Engineer: The site on this target, the ribonuclease P protein component from Candidatus Saccharibacteria, mixes exposed hydrophobic side chains with many arginines and lysines. How does a binder cover a surface that is both greasy and charged?

The target is: MLAQKHRFHGHASLKYVYRNGAVSRSRLFMVRAVPNSRRMDPRCSVVVSKKVLKSAVGRNRIRRRVYHLLHARLAEFVGAQDVVVMVCTAEVALVPYEELMAQLYTQLTDVGVFAPQE

The starting minibinder, of 66 residues, is: QPPFFFNLEWARELLGSSPDVKKDAKQQIKETKEELKEGKMSEEDAEFFIEFYEDVIDQAAEAEKQ

In silico complex, binder last:
């Protein structure tokens, strides 16, 4: 019984996303996604490394901006997906919202999170 | 209300159900470094996991300051 709670170390699930997910890389973002048929809803994680920006306040602002972008388009997700968005540059804090959304949308489409546009 | 899959709750699910997300993330970093040292993981793979878990620790630490 205690052992089952420890079976859900996220390491195995993160390894699955890393090894099996589709990937799209740009100067702004690296996006990985894999379908998760065991869930009804998508899950997203936004990562901002200290190597990208040393300021904790700055990193949290970037995470909030990117989470907002993902949340705004949530209804367009194709099924349940496990998604990791790694921010590659602190420039993301300065890019206008519309340009940032367009780039993220393109990358999410590339990895199968969004359906191809017509 | 929006789902909570965009924040620390998703990170907690990835790390398991422990209430101490920072401790669990630190343990995962330690295990990742051990796997790297043992040759079970490449440097590129280890860097991805370490950066992910360090970001989880950062987010958890910020949540505690509220």
């Amino acid at each position: 019984m205690l052992a089952q709670k420890h079976r859900f170390h996220g390491h195995a699930s993160l390894k699955y996303v890393y090894r099996n997910g589709a990937v799209s890389r740009s100067r702004l973002f690296m996006v990985r996604a894999v379908p998760n048929s065991r869930r009804m809803d998508p899950r997203c994680s936004v990562v901002v490394s200290k190597k990208v920006l040393k300021s904790a306040v700055g990193r949290n602002r970037i995470r909030r901006r990117v989470y907002h972008l993902l949340h705004a388009r949530l209804a367009e997700f194709v099924g349940a997906q496990d998604v990791v968005v790694m921010v590659c540059t602190a420039e993301v804090a300065l890019v206008p919202y519309e340009e940032l959304m367009a780039q993220l949308y393109t990358q999410l489409t590339d990895v199968g999170v969004f359906a191809p546009q017509e | 209300q929006p789902p909570f899959f965009f924040n620390l709750e998703w990170a907690r699910e990835l790390l398991g159900s422990s209430p101490d997300v920072k401790k669990d993330a630190k343990q995962q970093i330690k295990e990742t470094k051990e796997e790297l040292k043992e040759g079970k993981m490449s440097e590129e793979d280890a860097e991805f996991f370490i950066e992910f878990y360090e970001d989880v620790i950062d987010q958890a630490a910020e949540a505690e300051k509220q």

Analyst: We can compare each mutant with the running best. Every structure and binding verdict here is computed, not measured.

Engineer: Would you keep Q28M/E51D/D55N or drop it?

Analyst: Keep it; predicted binding improves greatly, making it the running best. In the binder's third helix, Asn55 trades a salt bridge with target Arg63 for a hydrogen bond, and bonds to the target backbone at Val46 as well as Val48, plausibly because an amide can donate as well as accept. Binder Asp51 gives up packing for polar bonds to target Ser49 and Lys51. In the second helix, Met28 lies against target Arg7 and His11. No single mutation can take the credit.

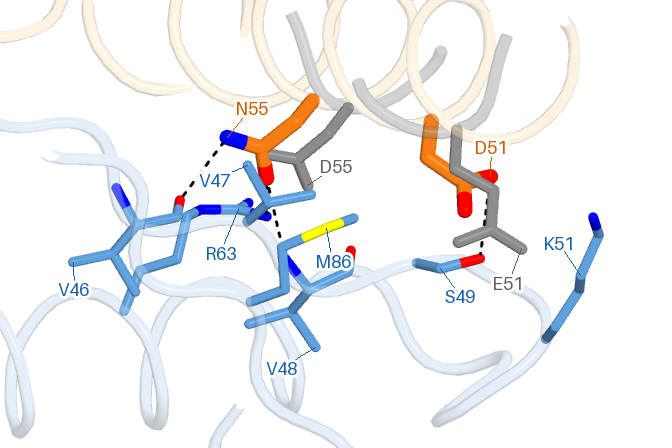
D55N and E51D, with old side chains gray, new ones orange and target residues blue, including Val46, Val48, Lys51 and Arg63. Each close-up shows one of several predicted models, with close polar atoms joined by dashes; only those that persist from model to model count as bonds in the text.

Engineer: Would P3W/D45F be a stronger or a weaker candidate?

Analyst: Weaker, the prediction says. Trp3, in the binder's opening loop, exchanges target His71 for Arg64. Phe45, in the third helix, still touches target Tyr18 but cannot reproduce aspartate's hydrogen bond to it or the salt bridge to Arg19. The added bulk may fit poorly, since two polar links elsewhere also disappear.

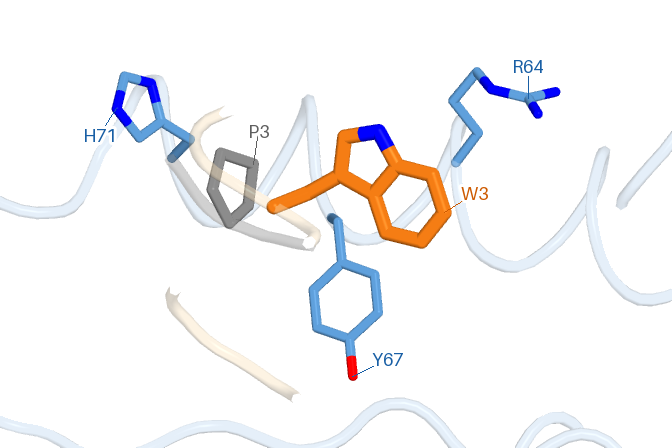
P3W with target Arg64, Tyr67 and His71.

Engineer: Is binding impaired by E13L/L14W/N55K?

Analyst: Yes, severely in the prediction, which finds no reliable bound arrangement. Only the old contacts offer clues. Binder Leu13 cannot form glutamate's salt bridges with target Arg39 and Arg43, Trp14 may crowd target Gly10, and Lys55 would put positive charge beside target Arg63.

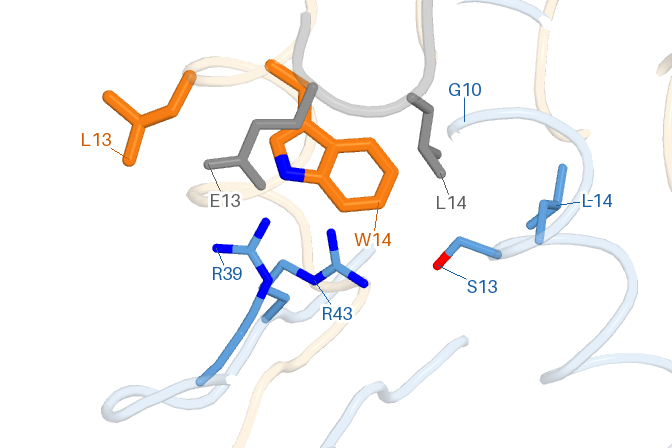
L14W and E13L laid onto the earlier design's pose, with target Gly10, Ser13, Leu14, Arg39 and Arg43.

Engineer: Is W10F/M28Q/N55D expected to increase affinity?

Analyst: No; a decrease is expected. Trp10, in the binder's first helix, spans two target strands, and the smaller phenylalanine loses Cys44, Val83 and Val84 there. The other mutations restore starting residues, with binder Asp55 losing the bonds to the target backbone. The binder also shifts, and any of the three could contribute.

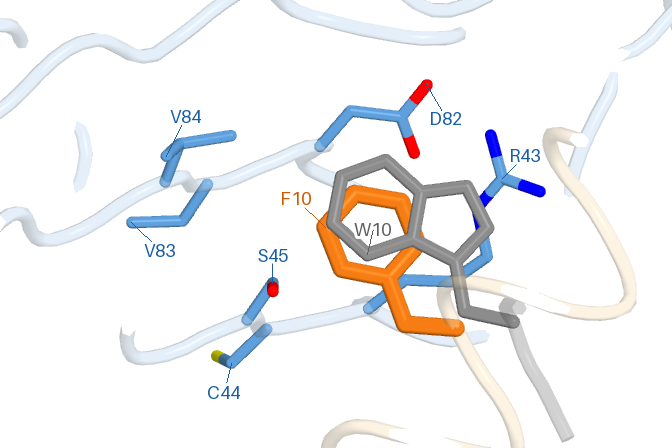
W10F with target Arg43, Cys44, Ser45, Asp82, Val83 and Val84.

Engineer: I'm deciding whether to order Q27L/F48M. Does it bind better or worse than the running best?

Analyst: Worse; modelled binding drops. Binder position 27 makes no lasting contact either way. Phe48, in the third helix, rests on target Leu14, Tyr18 and Met86, while methionine keeps only Tyr18. A flexible chain probably covers that hydrophobic patch less well than a broad ring.

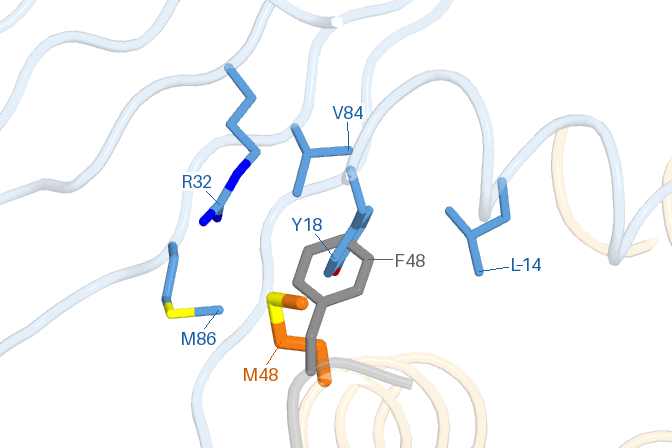
F48M with target Leu14, Tyr18, Arg32, Val84 and Met86.

Engineer: Rate D24A/D45A: helps, hurts, or neutral?

Analyst: It helps predicted binding, and both mutations join the running best. Binder Ala45 loses the salt bridge to target Arg19 but stays against Tyr18, hydrogen bonding through its own backbone, while binder Glu44 gains a salt bridge with target Arg25. Binder position 24 has no stable contact before or after. Alanine's preference for helices may help, though the contacts don't settle it.

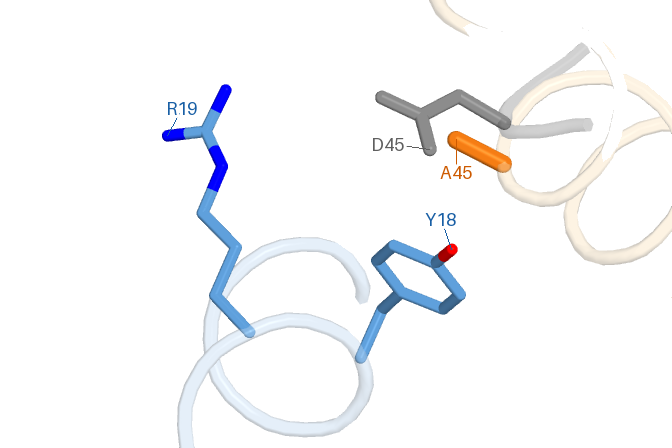
D45A with target Tyr18 and Arg19.

Engineer: Would you keep L14I/E44L/F48S or drop it?

Analyst: Drop it; predicted binding suffers badly. Binder Ile14 loses the backbone hydrogen bonds to target Gly10 and His11, and Leu44 loses the bridge to target Arg25. Binder Ser48 only grazes a patch that phenylalanine covers broadly. The damage is probably shared.

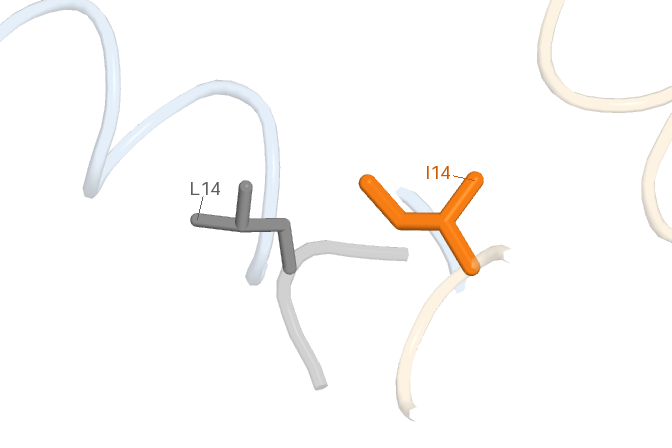
L14I, with the old binder laid onto the new pose and no target residue near enough to draw.

Engineer: Is S17E/F49V a stronger or a weaker candidate?

Analyst: Neither; it is predicted to be about equivalent, so the running best stands. Binder loop position 17 loses only a faint touch on target His6. In the third helix, Val49 keeps target Leu14 but gives up His11, Lys15 and Tyr18. New packing elsewhere, including binder Met41 on target Lys15, may compensate.

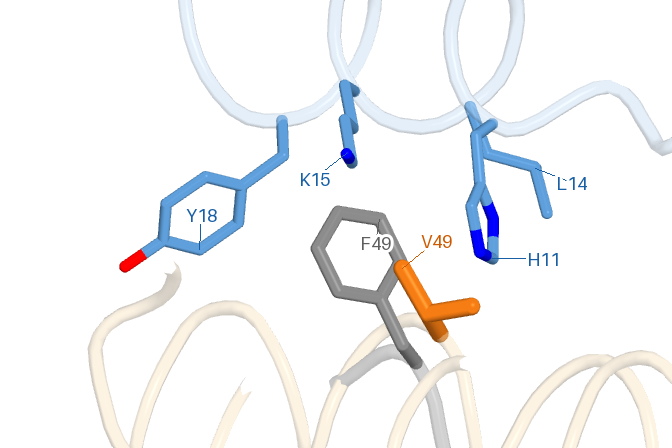
F49V with target His11, Leu14, Lys15 and Tyr18.

Engineer: Does F5I/F48V/N55E impair binding?

Analyst: Yes, the predicted loss is large, and no dependable placement emerges. Binder Phe5 only brushes target Tyr67 beforehand, so the others are likelier causes. Valine may be too short to replace the ring at 48, and glutamate at 55 is longer than asparagine and lacks its hydrogen bond donor.

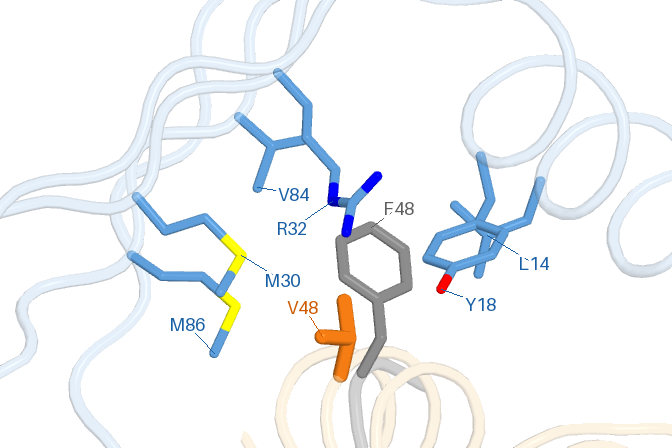
F48V with target Leu14, Tyr18, Met30, Arg32, Val84 and Met86.

Engineer: Should P3R/L14V/Q59P raise affinity?

Analyst: No; a decrease is expected. Binder Arg3 adds a backbone hydrogen bond to target Asp41, and Val14 preserves those to target Gly10 and His11. Binder Pro59, however, loses contact with target Arg63. Proline also lacks the backbone hydrogen that a helix relies on, so it may distort the third helix.

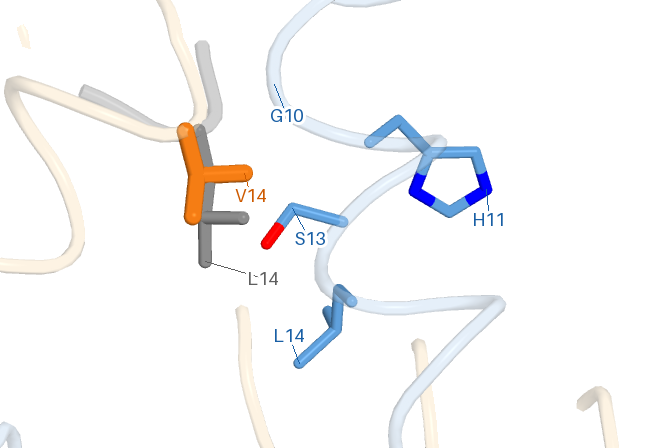
L14V with target Gly10, His11, Ser13 and Leu14.

Engineer: If I order L14Q/E47A, do I get better or worse binding than the running best?

Analyst: Neither; it is computed to be about the same and isn't carried forward. Binder Gln14 swaps the backbone bonds for a hydrogen bond to target Ser13. Binder Ala47 loses the salt bridge to target Lys51, which suggests that this pairing is dispensable or offset by the new contacts.

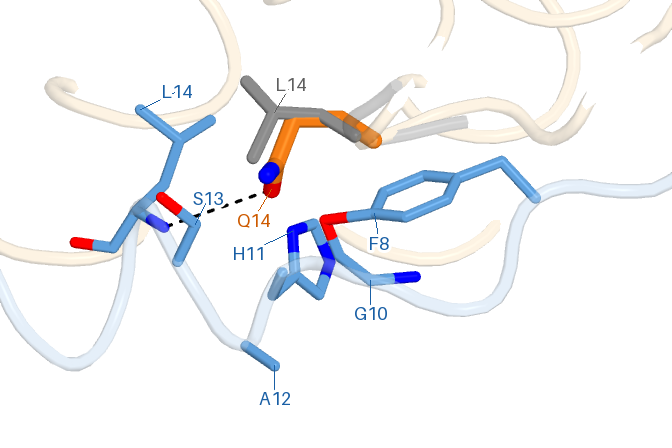
L14Q with target residues including Gly10, His11 and Ser13.

Engineer: Does F5L/E47D/F48A help, hurt, or make no difference?

Analyst: It hurts predicted binding greatly. Binder Asp47 retains the bridge to target Lys51, and position 5 has little contact to lose. Binder Ala48 reaches only target Tyr18, leaving Leu14, Arg32, Val84 and Met86, and the binder moves. Losing the ring is the likeliest cause, though it isn't isolated.

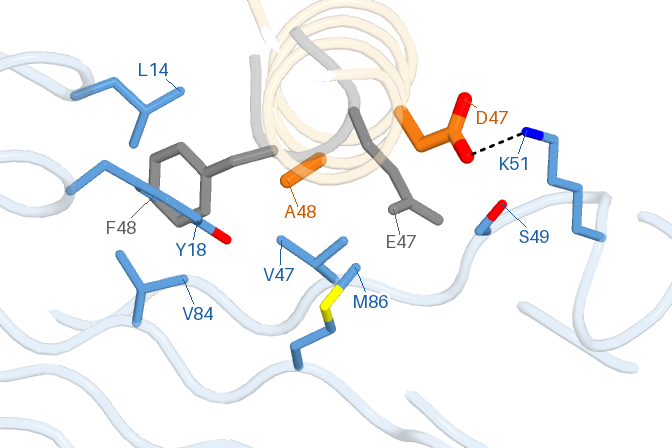
F48A and E47D with target residues including Leu14, Tyr18, Lys51 and Met86.

Engineer: Keep or drop Q1S/P3A/Q59E?

Analyst: Keep it; modelled binding improves, and it becomes the running best. Binder Glu59 stays against target Arg63 and adds packing and a hydrogen bond with Tyr67. A negative charge plausibly suits that basic helix. Binder Ser1 and Ala3 make no persistent contact, though they could act indirectly.

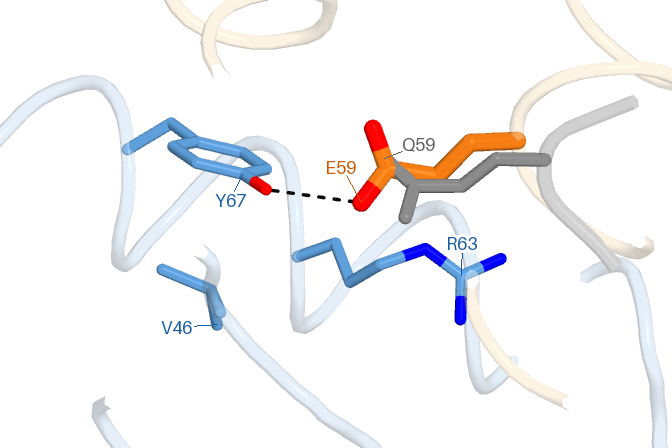
Q59E with target Val46, Arg63 and Tyr67.

Engineer: Would F4N/F48S/E59I make a stronger or a weaker binder?

Analyst: Weaker, by prediction. Binder Ser48 holds only Tyr18 of the target's hydrophobic patch. Binder Ile59 still meets target Arg63 but has no charge and loses Tyr67, while binder Asn4 loses a glancing contact with that tyrosine. Both lost packing and lost polar bonding probably matter.

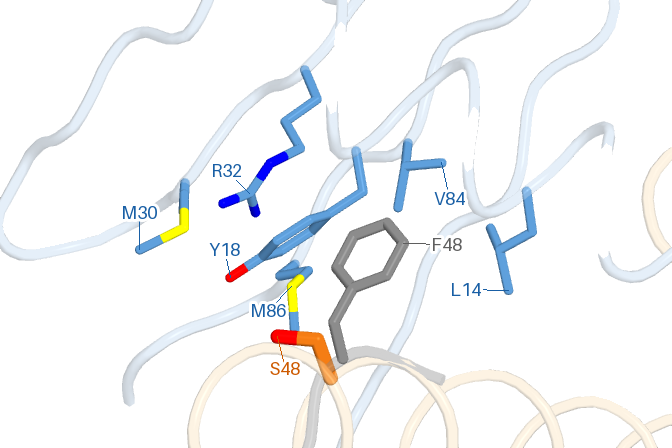
F48S with target Leu14, Tyr18, Met30, Arg32, Val84 and Met86.

Engineer: Is binding impaired by A3F/W10F/N55D?

Analyst: Yes, it is predicted to fall sharply, although binder Phe3 gains target Tyr67 and His71. Binder Phe10 lacks tryptophan's ring nitrogen, loses the hydrogen bond to target Ser13, and no longer reaches Val17 or Asp82 through Val84. Binder Asp55 gains a salt bridge with target Arg63 but loses the Val46 backbone bond. Charge pairing apparently cannot cover these losses.

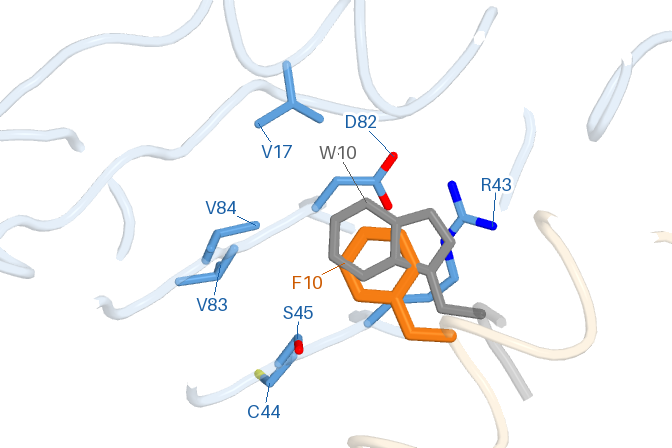
W10F with target residues including Val17, Arg43, Ser45 and Val84.

Engineer: Is T32A/F49Y/F52L expected to increase affinity?

Analyst: No; it is expected to decrease. Binder position 32 has no regular contact, and Tyr49 touches the same target residues as phenylalanine. Binder Leu52 keeps target Leu14 and Val84 while exchanging Ser45 for Val47. Binder Trp10 loses its bond to target Ser13, but the contacts give no clear explanation.

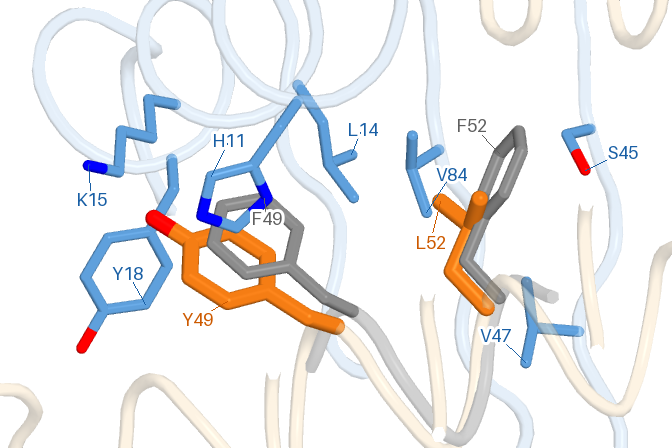
F49Y and F52L with target residues including Leu14, Tyr18, Ser45 and Val47.

Engineer: I'm considering ordering N7H/S42M/A45Y. Better or worse than the running best?

Analyst: Much worse; computed binding drops steeply. Yet binder His7 adds hydrogen bonds to target Cys44 and Tyr67, Tyr45 adds one to target Arg19, and Met42 loses just a slight touch on target Tyr18. Bulk at 45 may disturb its neighbours, since binder Phe48 loses target Arg32 and Phe49 loses target Tyr18, but the size of the drop is unexplained.

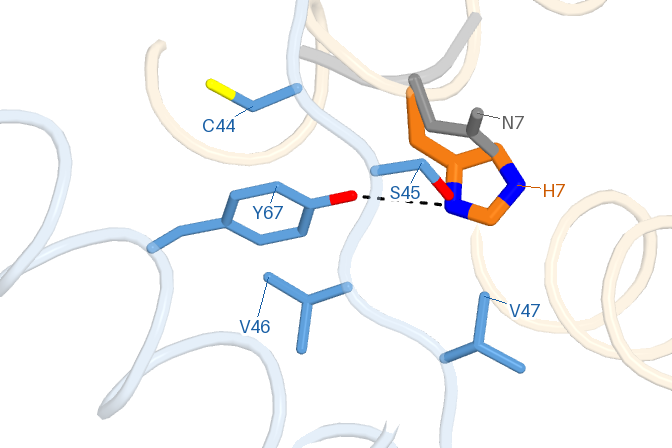
N7H with target Cys44, Ser45, Val46, Val47 and Tyr67.

Engineer: Rate L15W/E44A/D51N: helps, hurts, or neutral?

Analyst: It helps in the prediction and becomes the running best. Trp15, in the binder's first helix, reaches target Phe8, where leucine has no lasting contact. Binder Ala44 and Asn51 give up salt bridges to target Arg25 and Lys51, while binder Asn7 gains hydrogen bonds to target Val46 and Tyr67. The aromatic contact and new bonds may outweigh the lost bridges.

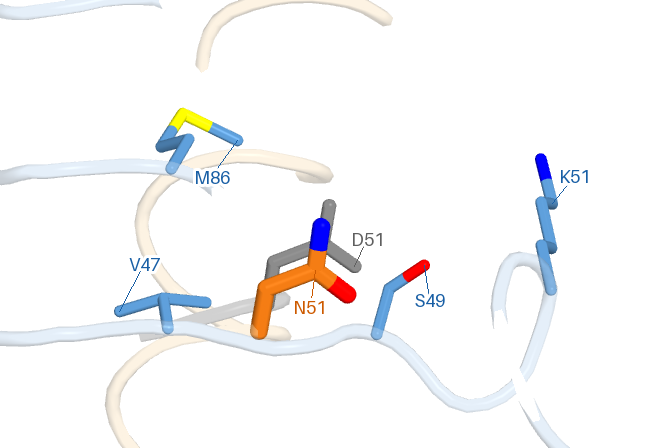
D51N with target Val47, Ser49, Lys51 and Met86.

Engineer: Which design is best overall?

Analyst: That one, with a confidently modelled interface and far better predicted binding than the start. It carries Q1S/P3A/L15W/D24A/Q28M/E44A/D45A/E51N/D55N/Q59E.

Its sequence is: SPAFFFNLEWARELWGSSPDVKKAAKQMIKETKEELKEGKMSEAAAEFFINFYENVIDEAAEAEKQ

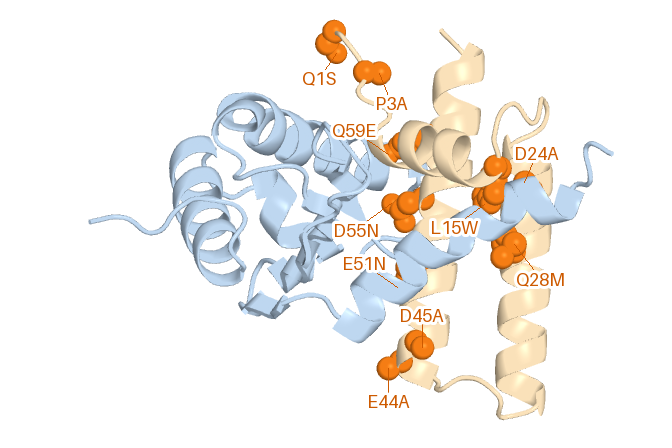
The whole final complex, with the target pale blue, the binder pale orange and side chains that differ from the start as orange spheres.

Engineer: What does this target want from a binder?

Analyst: The predictions favor an aromatic centre: binder Trp10 across the target's strands, Phe48 on target Tyr18, Val84 and Met86, and probably Phe52 on target Leu14. Beside it, they favor nonpolar Trp15, Ala24 and Met28 on the binder around target Phe8, and a small residue at binder position 45.

Among polar positions, they favor an amide at binder 55 to bond with the target backbone, and glutamate at 59 beside target Arg63 and Tyr67. Binder Glu13 and Asp58 also pair with target arginines, whereas salt bridges from binder positions 44, 47 and 51 appear expendable.

Because the mutations come in groups, these assignments are inferences. On that footing, the predictions favor avoiding smaller side chains at binder positions 10 and 48, a charge at 55, bulky rings at 45 and proline at 59.